What the Nucleotidyltransferase Domain of Hydrogenimonas thermophila Asks of a Small Binder

What does the binder cover? It lies over one face of the target, the nucleotidyltransferase domain-containing protein from Hydrogenimonas thermophila. That face combines an exposed tryptophan on a loop, a greasy patch on the neighbouring helix, and a strand edged with acidic residues. Everything here, structures and binding outcomes alike, is predicted by a computer model, and no assay has tested any of it.

The target chain reads: MFYEKSRIYGTTKKLDIETLKKFFNDKRLSFVKVALLFGSRAEGKEHLRSDYDFALLMDEKADDGWGVKAKAYDLIGEIFDLDECDFDIVDLSCANSCIIDSIKDSFIILKGSEDEVSRVFTKYNK

The starting binder, a 63-residue minibinder, reads: GKSEAEIRLFARLYELMGLYAEAKARGDEEAARRVAAEGRQVVDMIFAYRDIRFQLKREEEQQ

How does the starting binder sit on that face? Its first helix places L13, L16, M17 and Y20 around the target's W66, and F10 against the target's Y73 and E84. Its second helix rests V43 on the target's K69 and A70, and F47 on the target's K69 and Y73. The binder's K2 and R53 both form salt bridges with the target's D88. This design is the first incumbent; each mutant is compared with the incumbent of its moment and replaces it only if predicted to be better.

1. Any binding penalty from K57R? None is predicted, and no bonus either, so the incumbent stays. K57, on the binder's second helix, has no steady partner on the target, while R57 forms a salt bridge with the target's D53. The positive charge is kept, and the new contact seems to add little by itself.

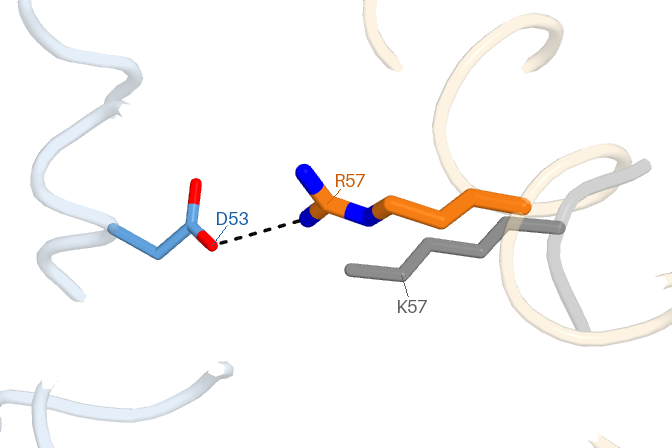
K57R on the binder, with the old side chain in gray, the new one in orange and the target's D53 in blue. Here and below, any dashes link polar atoms that lie close in one sampled model; the text counts only contacts that most of the models share.

2. How would one tag the V43Y + D51Q mutant: better, worse or tie? Worse, by prediction, and the incumbent stays. V43 rests on the target's K69 and A70, and D51 only grazes N96 and I99. With both mutations the model finds no dependable placement, so there are no new contacts to read, and the pair doesn't show which mutation matters.

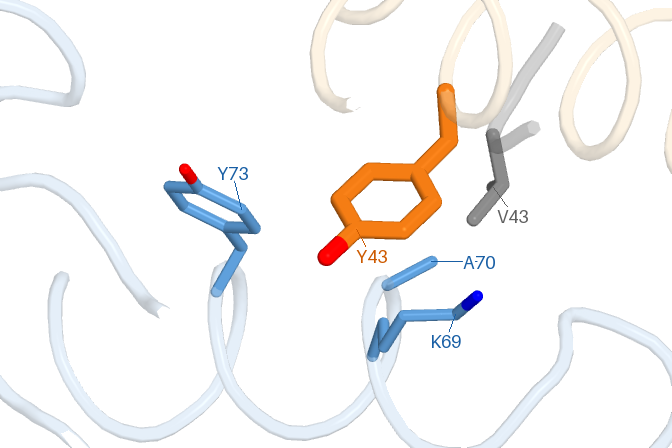
V43Y on the binder's second helix, near the target's K69, A70 and Y73.

3. Is the interaction with the target likely to be reinforced by Y14L + D51Q? No, it is likely undermined, and the incumbent stays. Y14, on the first helix, makes only light contact with the target's Y73, D74 and E84, and D51 is just as loosely placed. Neither looks like much to lose, so the old contacts don't explain the result, and the mutant has no trustworthy pose to consult.

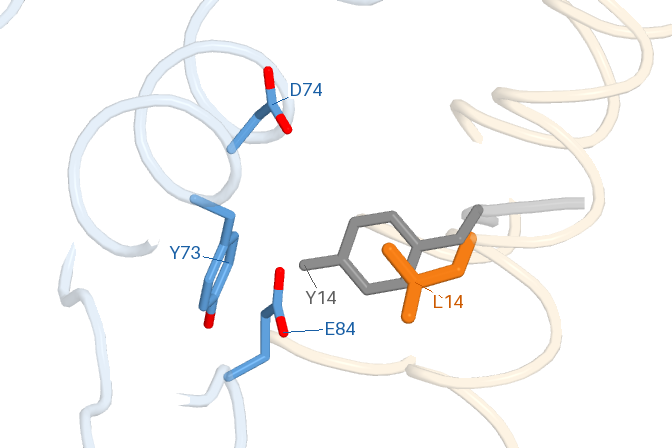
Y14L on the binder's first helix, near the target's Y73, D74 and E84.

4. What is the likely effect of K2P + F47Q? Likely a loss in binding, so the incumbent stays. K2 hydrogen-bonds to the backbone of the target's E84 and F87 and forms a salt bridge with D88; F47 lies on K69 and Y73. Proline has no charge to offer D88, and glutamine is less greasy than phenylalanine. Either change could hurt, and the pair can't be separated here.

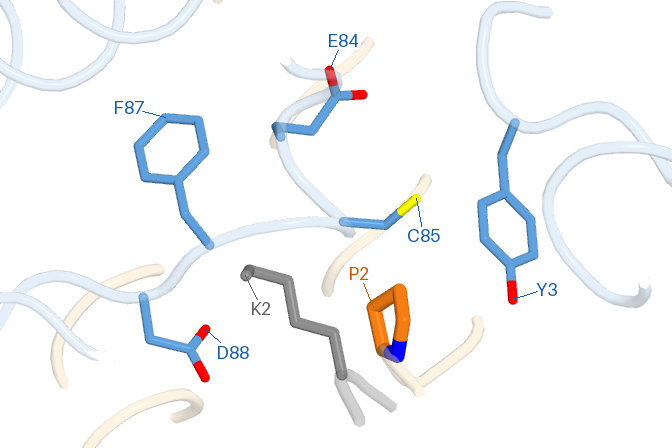
K2P in the binder's opening loop, near the target's Y3, E84, C85, F87 and D88.

5. What is the expected binding outcome of R58Q? Probably unchanged binding, and the incumbent stays. R58, on the second helix, lies against the target's C98; Q58 instead hydrogen-bonds to the backbone of that same residue. One modest contact replaces another, which may be why the prediction hardly moves.

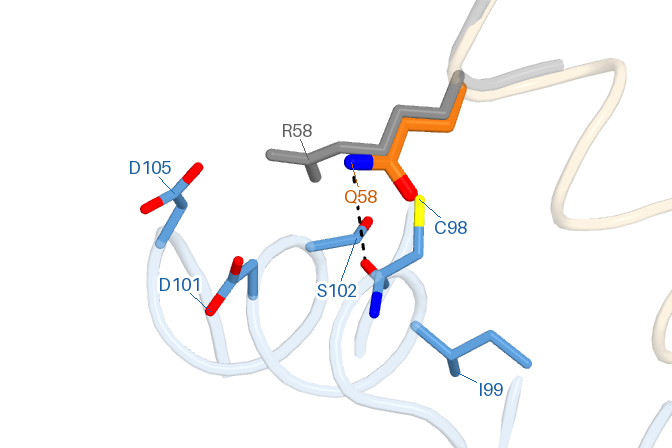
R58Q on the binder, near the target's C98, I99, D101, S102 and D105.

6. In which direction does Y14L + R50T shift affinity for the target? Upward, and by a large predicted margin, so this mutant becomes the incumbent. L14 has no steady contact. R50 touches the target's D88 and V90 and hydrogen-bonds to the backbone of I89, whereas T50 keeps only D88. Elsewhere, the binder's D44 gains a salt bridge with K69, and F54 moves from I99 to D53 and D88. Perhaps the smaller threonine gives its neighbours room, but the two mutations are not tested apart.

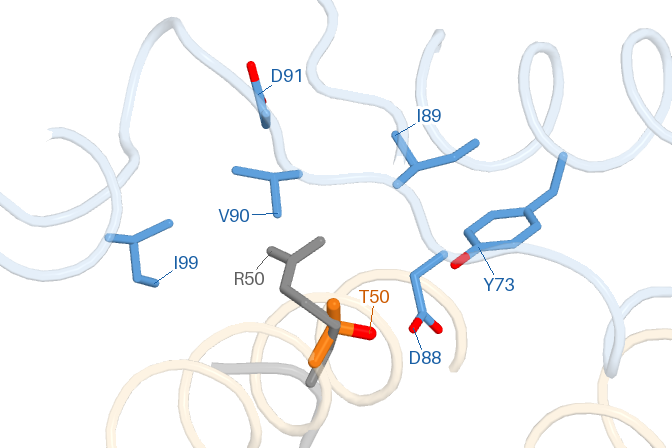
R50T on the binder's second helix, near the target's Y73, D88, I89, V90, D91 and I99.

7. Any binding penalty from V43Y, now on its own? Yes, a large one is predicted, and the incumbent stays. V43 still covers the target's K69 and A70, and the model can't place the tyrosine mutant with confidence. The larger ring may not fit in this setting, though without a reliable pose that remains a guess.

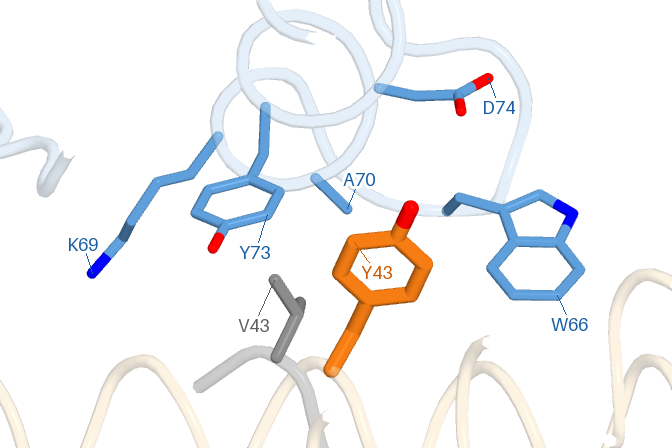
V43Y on the binder, near the target's W66, K69, A70, Y73 and D74.

8. How would one tag F47Q alone: better, worse or tie? Worse, and far worse by prediction; the incumbent stays. F47 now lies against the target's K69, Y73, I89 and D91, a broad contact at the middle of the interface. Glutamine is polar and has no ring, so it probably can't replace that greasy aromatic cover, and the pose is lost.

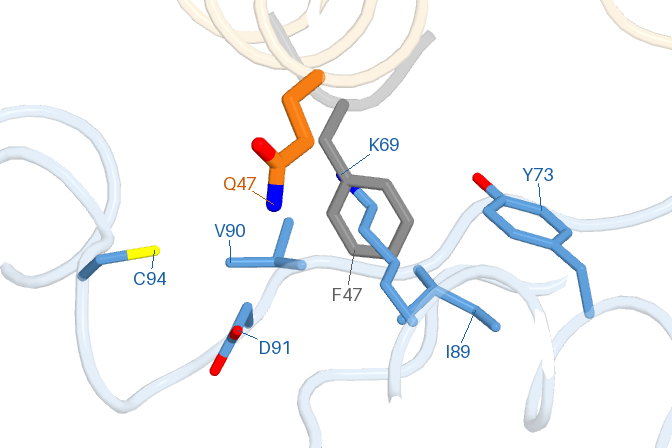
F47Q on the binder's second helix, near the target's K69, Y73, I89, V90, D91 and C94.

9. Is the interaction likely to be reinforced by Y20W + D51Q + K57R? Yes, likely reinforced, and the mutant becomes the incumbent. W20 stays on the target's W66, as Y20 did. Q51 trades its contact with I99 for a hydrogen bond to the backbone of N96, and R57 forms its salt bridge with D53. K57R alone made no real difference earlier, so the gain may come from the other two or from the combination.

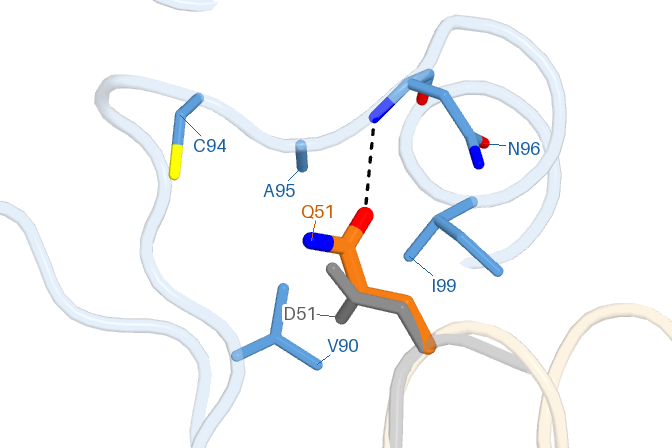
D51Q on the binder's second helix, near the target's V90, C94, A95, N96 and I99.

10. What is the likely effect of R40M? Likely a loss in binding, and the incumbent stays. R40, on the second helix, hydrogen-bonds to the backbone of the target's G65 and lies against W66 and G67. M40 keeps only W66. Methionine's side chain is uncharged and poorly suited to hydrogen bonding, which probably accounts for part of the loss.

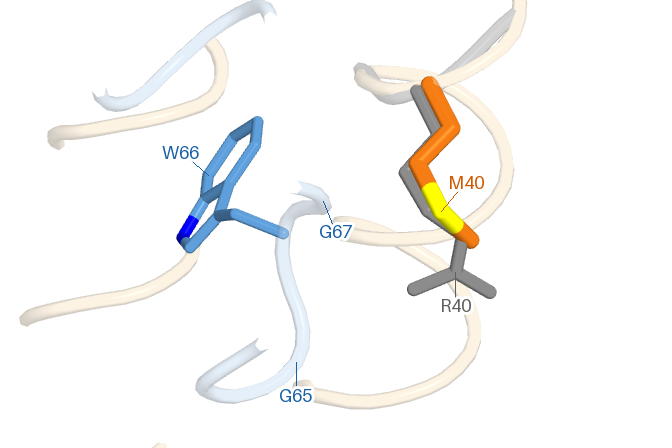
R40M on the binder, near the target's G65, W66 and G67.

11. What is the expected binding outcome of G1K + F10V? Probably much diminished binding, so the incumbent stays. K1 makes a hydrogen bond from its own backbone to the target's D51, and V10 still touches Y73 and E84, as F10 does. Yet the whole pose shifts, and the binder's D44 loses its salt bridge with K69. Valine's smaller side chain may cover Y73 less well, but the two mutations come together.

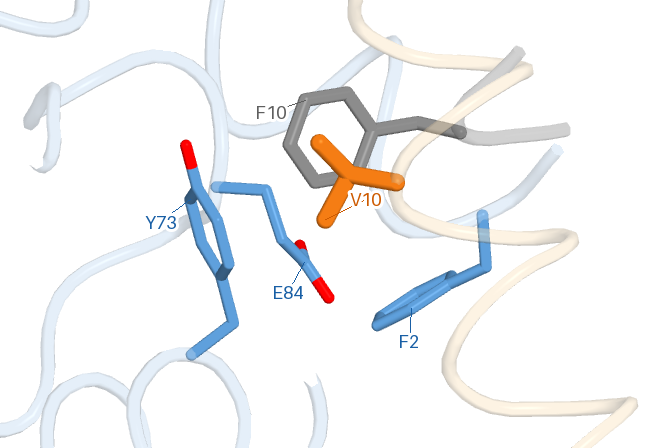
F10V on the binder's first helix, near the target's F2, Y73 and E84.

12. In which direction does R53H shift affinity? Downward, and far, by prediction; the incumbent stays. R53 forms a salt bridge with the target's D88, while H53 finds no steady partner. Histidine is shorter and mostly uncharged at neutral pH, so the likely reason is a lost charge pairing.

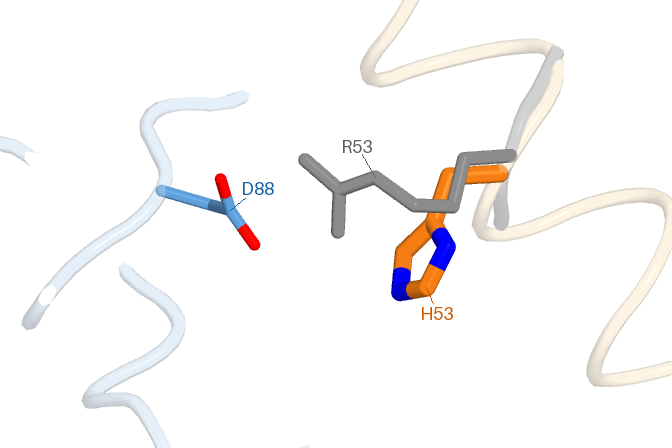
R53H on the binder's second helix, near the target's D88.

13. Any binding penalty from V43Y in the present incumbent? None; a large bonus is predicted, and the mutant takes over as incumbent. Y43 keeps V43's contacts with the target's K69 and A70 and adds Y73, where its aromatic ring suits another ring. The same mutation failed in earlier backgrounds, so its value seems to depend on the surrounding sequence, though the contacts don't show how.

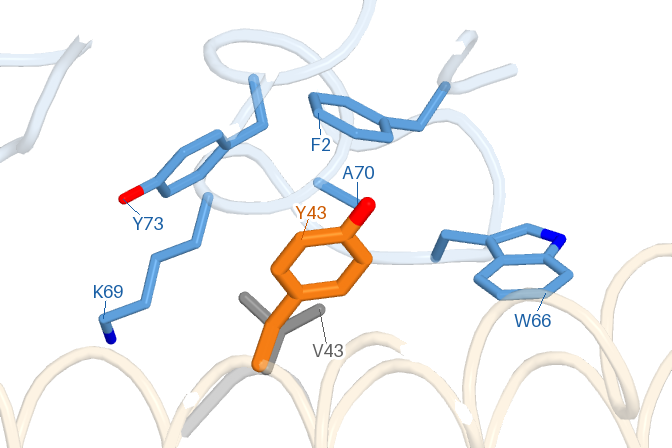
V43Y on the binder, near the target's F2, W66, K69, A70 and Y73.

14. How would one tag the Y43P + F47P + R53N mutant: better, worse or tie? Worse, by a wide predicted margin, and the incumbent stays. Y43 and F47 cover the target's K69 and Y73, and R53 pairs with D88. Proline tends to break helices, and two of them in the second helix probably disturb its shape. No confident placement survives, and the three mutations can't be ranked.

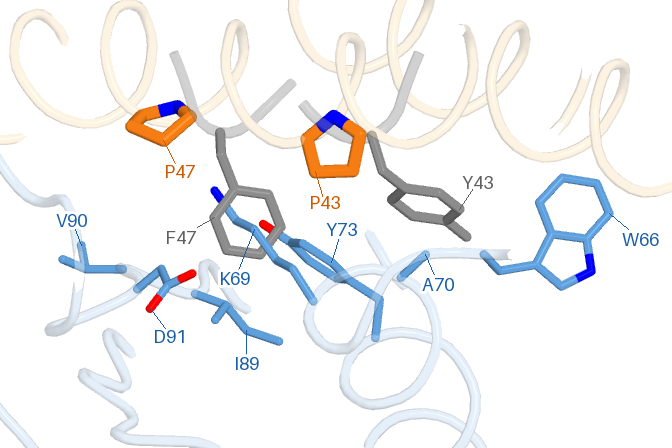
Y43P and F47P on the binder, near the target's W66, K69, A70, Y73, I89, V90 and D91.

15. Is the interaction likely to be reinforced by A36F? No, it is likely undermined, and severely; the incumbent stays. A36 sits at the start of the second helix, against the target's W66. Phenylalanine is much larger, and there may be no space for it beside that tryptophan. The model offers no reliable pose to confirm this.

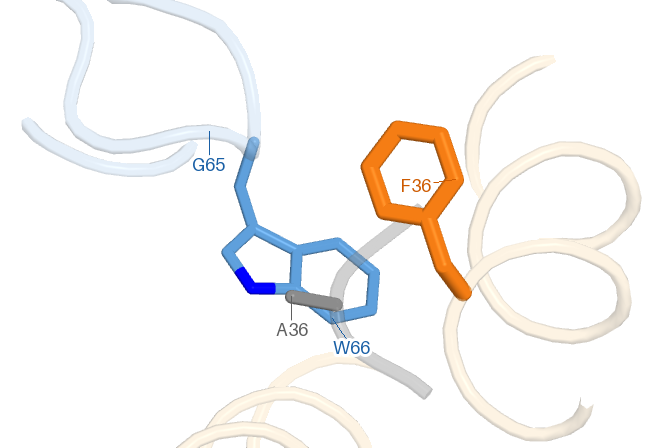
A36F on the binder, near the target's G65 and W66.

16. What is the likely effect of G39A + T50L + R58L? Likely a large loss in binding, and the incumbent stays. G39 barely meets the target's W66, and T50 touches D88. R58 does more, lying on C98, D101 and S102 and forming a salt bridge with D105. Leucine can't carry that charge, a plausible part of the loss, but no mutation here is isolated.

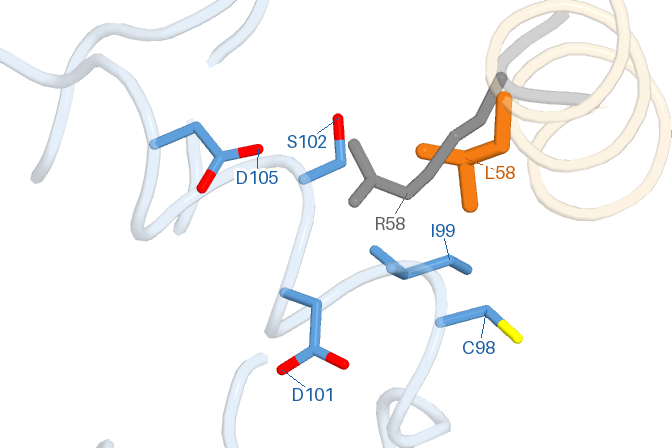
R58L on the binder's second helix, near the target's C98, I99, D101, S102 and D105.

17. What is the expected binding outcome of Y43W? Probably much diminished binding, so the incumbent stays. Y43 lies on the target's K69, A70 and Y73. Tryptophan is aromatic too, so a ring alone is evidently not enough; its greater bulk may be the trouble, though the model gives no dependable pose to show it.

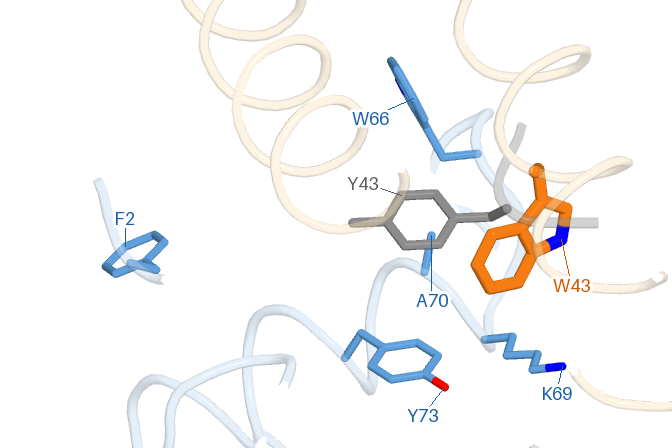
Y43W on the binder, near the target's F2, W66, K69, A70 and Y73.

18. In which direction does F47Q + F54M + Q55K shift affinity? Downward, and far, by prediction; the incumbent stays. Q47 hydrogen-bonds to the target's Y73 and to the backbone of I89 and D91, but gives up F47's contact with K69. M54 keeps all of F54's contacts, K55 only skims C98 and I99, and the binder's R40 loses G65 and W66. The new hydrogen bonds evidently don't compensate, though the blame can't be divided.

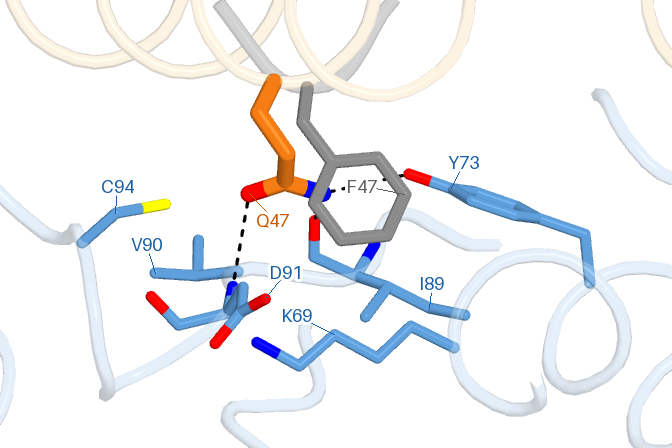
F47Q on the binder, near the target's K69, Y73, I89, V90, D91 and C94.

Which design finishes best? It is the incumbent set by V43Y in the thirteenth mutant, which carries Y14L, Y20W, V43Y, R50T, D51Q and K57R and is predicted to bind far better than the start.

The final binder reads: GKSEAEIRLFARLLELMGLWAEAKARGDEEAARRVAAEGRQVYDMIFAYTQIRFQLRREEEQQ

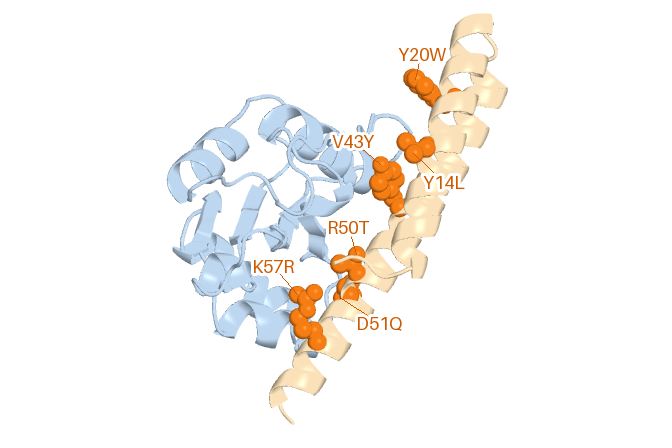
The whole final complex, target in pale blue and binder in pale orange, with the side chains that differ from the start as orange spheres.

What, then, does this target want from a binder? The predictions favor a greasy, aromatic centre. F47 should stay phenylalanine, since glutamine fails there alone and in company, even when it gains hydrogen bonds. Position 43 favors tyrosine over the target's K69, A70 and Y73, but only in the later background; tryptophan fails there.

What suits the target's W66? Large side chains at L16 and W20 on the first helix, and a small one at A36, where phenylalanine is predicted to fail. R40 is best kept for its reach to the backbone of G65 as well as W66.

What suits the acidic residues? Positive charge. R53 pairs with D88, and histidine there is costly. K2 also pairs with D88, though its loss is tested only alongside F47Q. R57 meets D53 with little predicted effect alone. R58 reaches D105 in the final design; glutamine was tolerated there in the starting background, and leucine appears only within a failed trio.

What should be avoided? Prolines within the second helix look risky, though they are tested only together and beside R53N. Nor is more contact always better: threonine at position 50 touches less than arginine, yet arrives with a large predicted gain, shared with Y14L.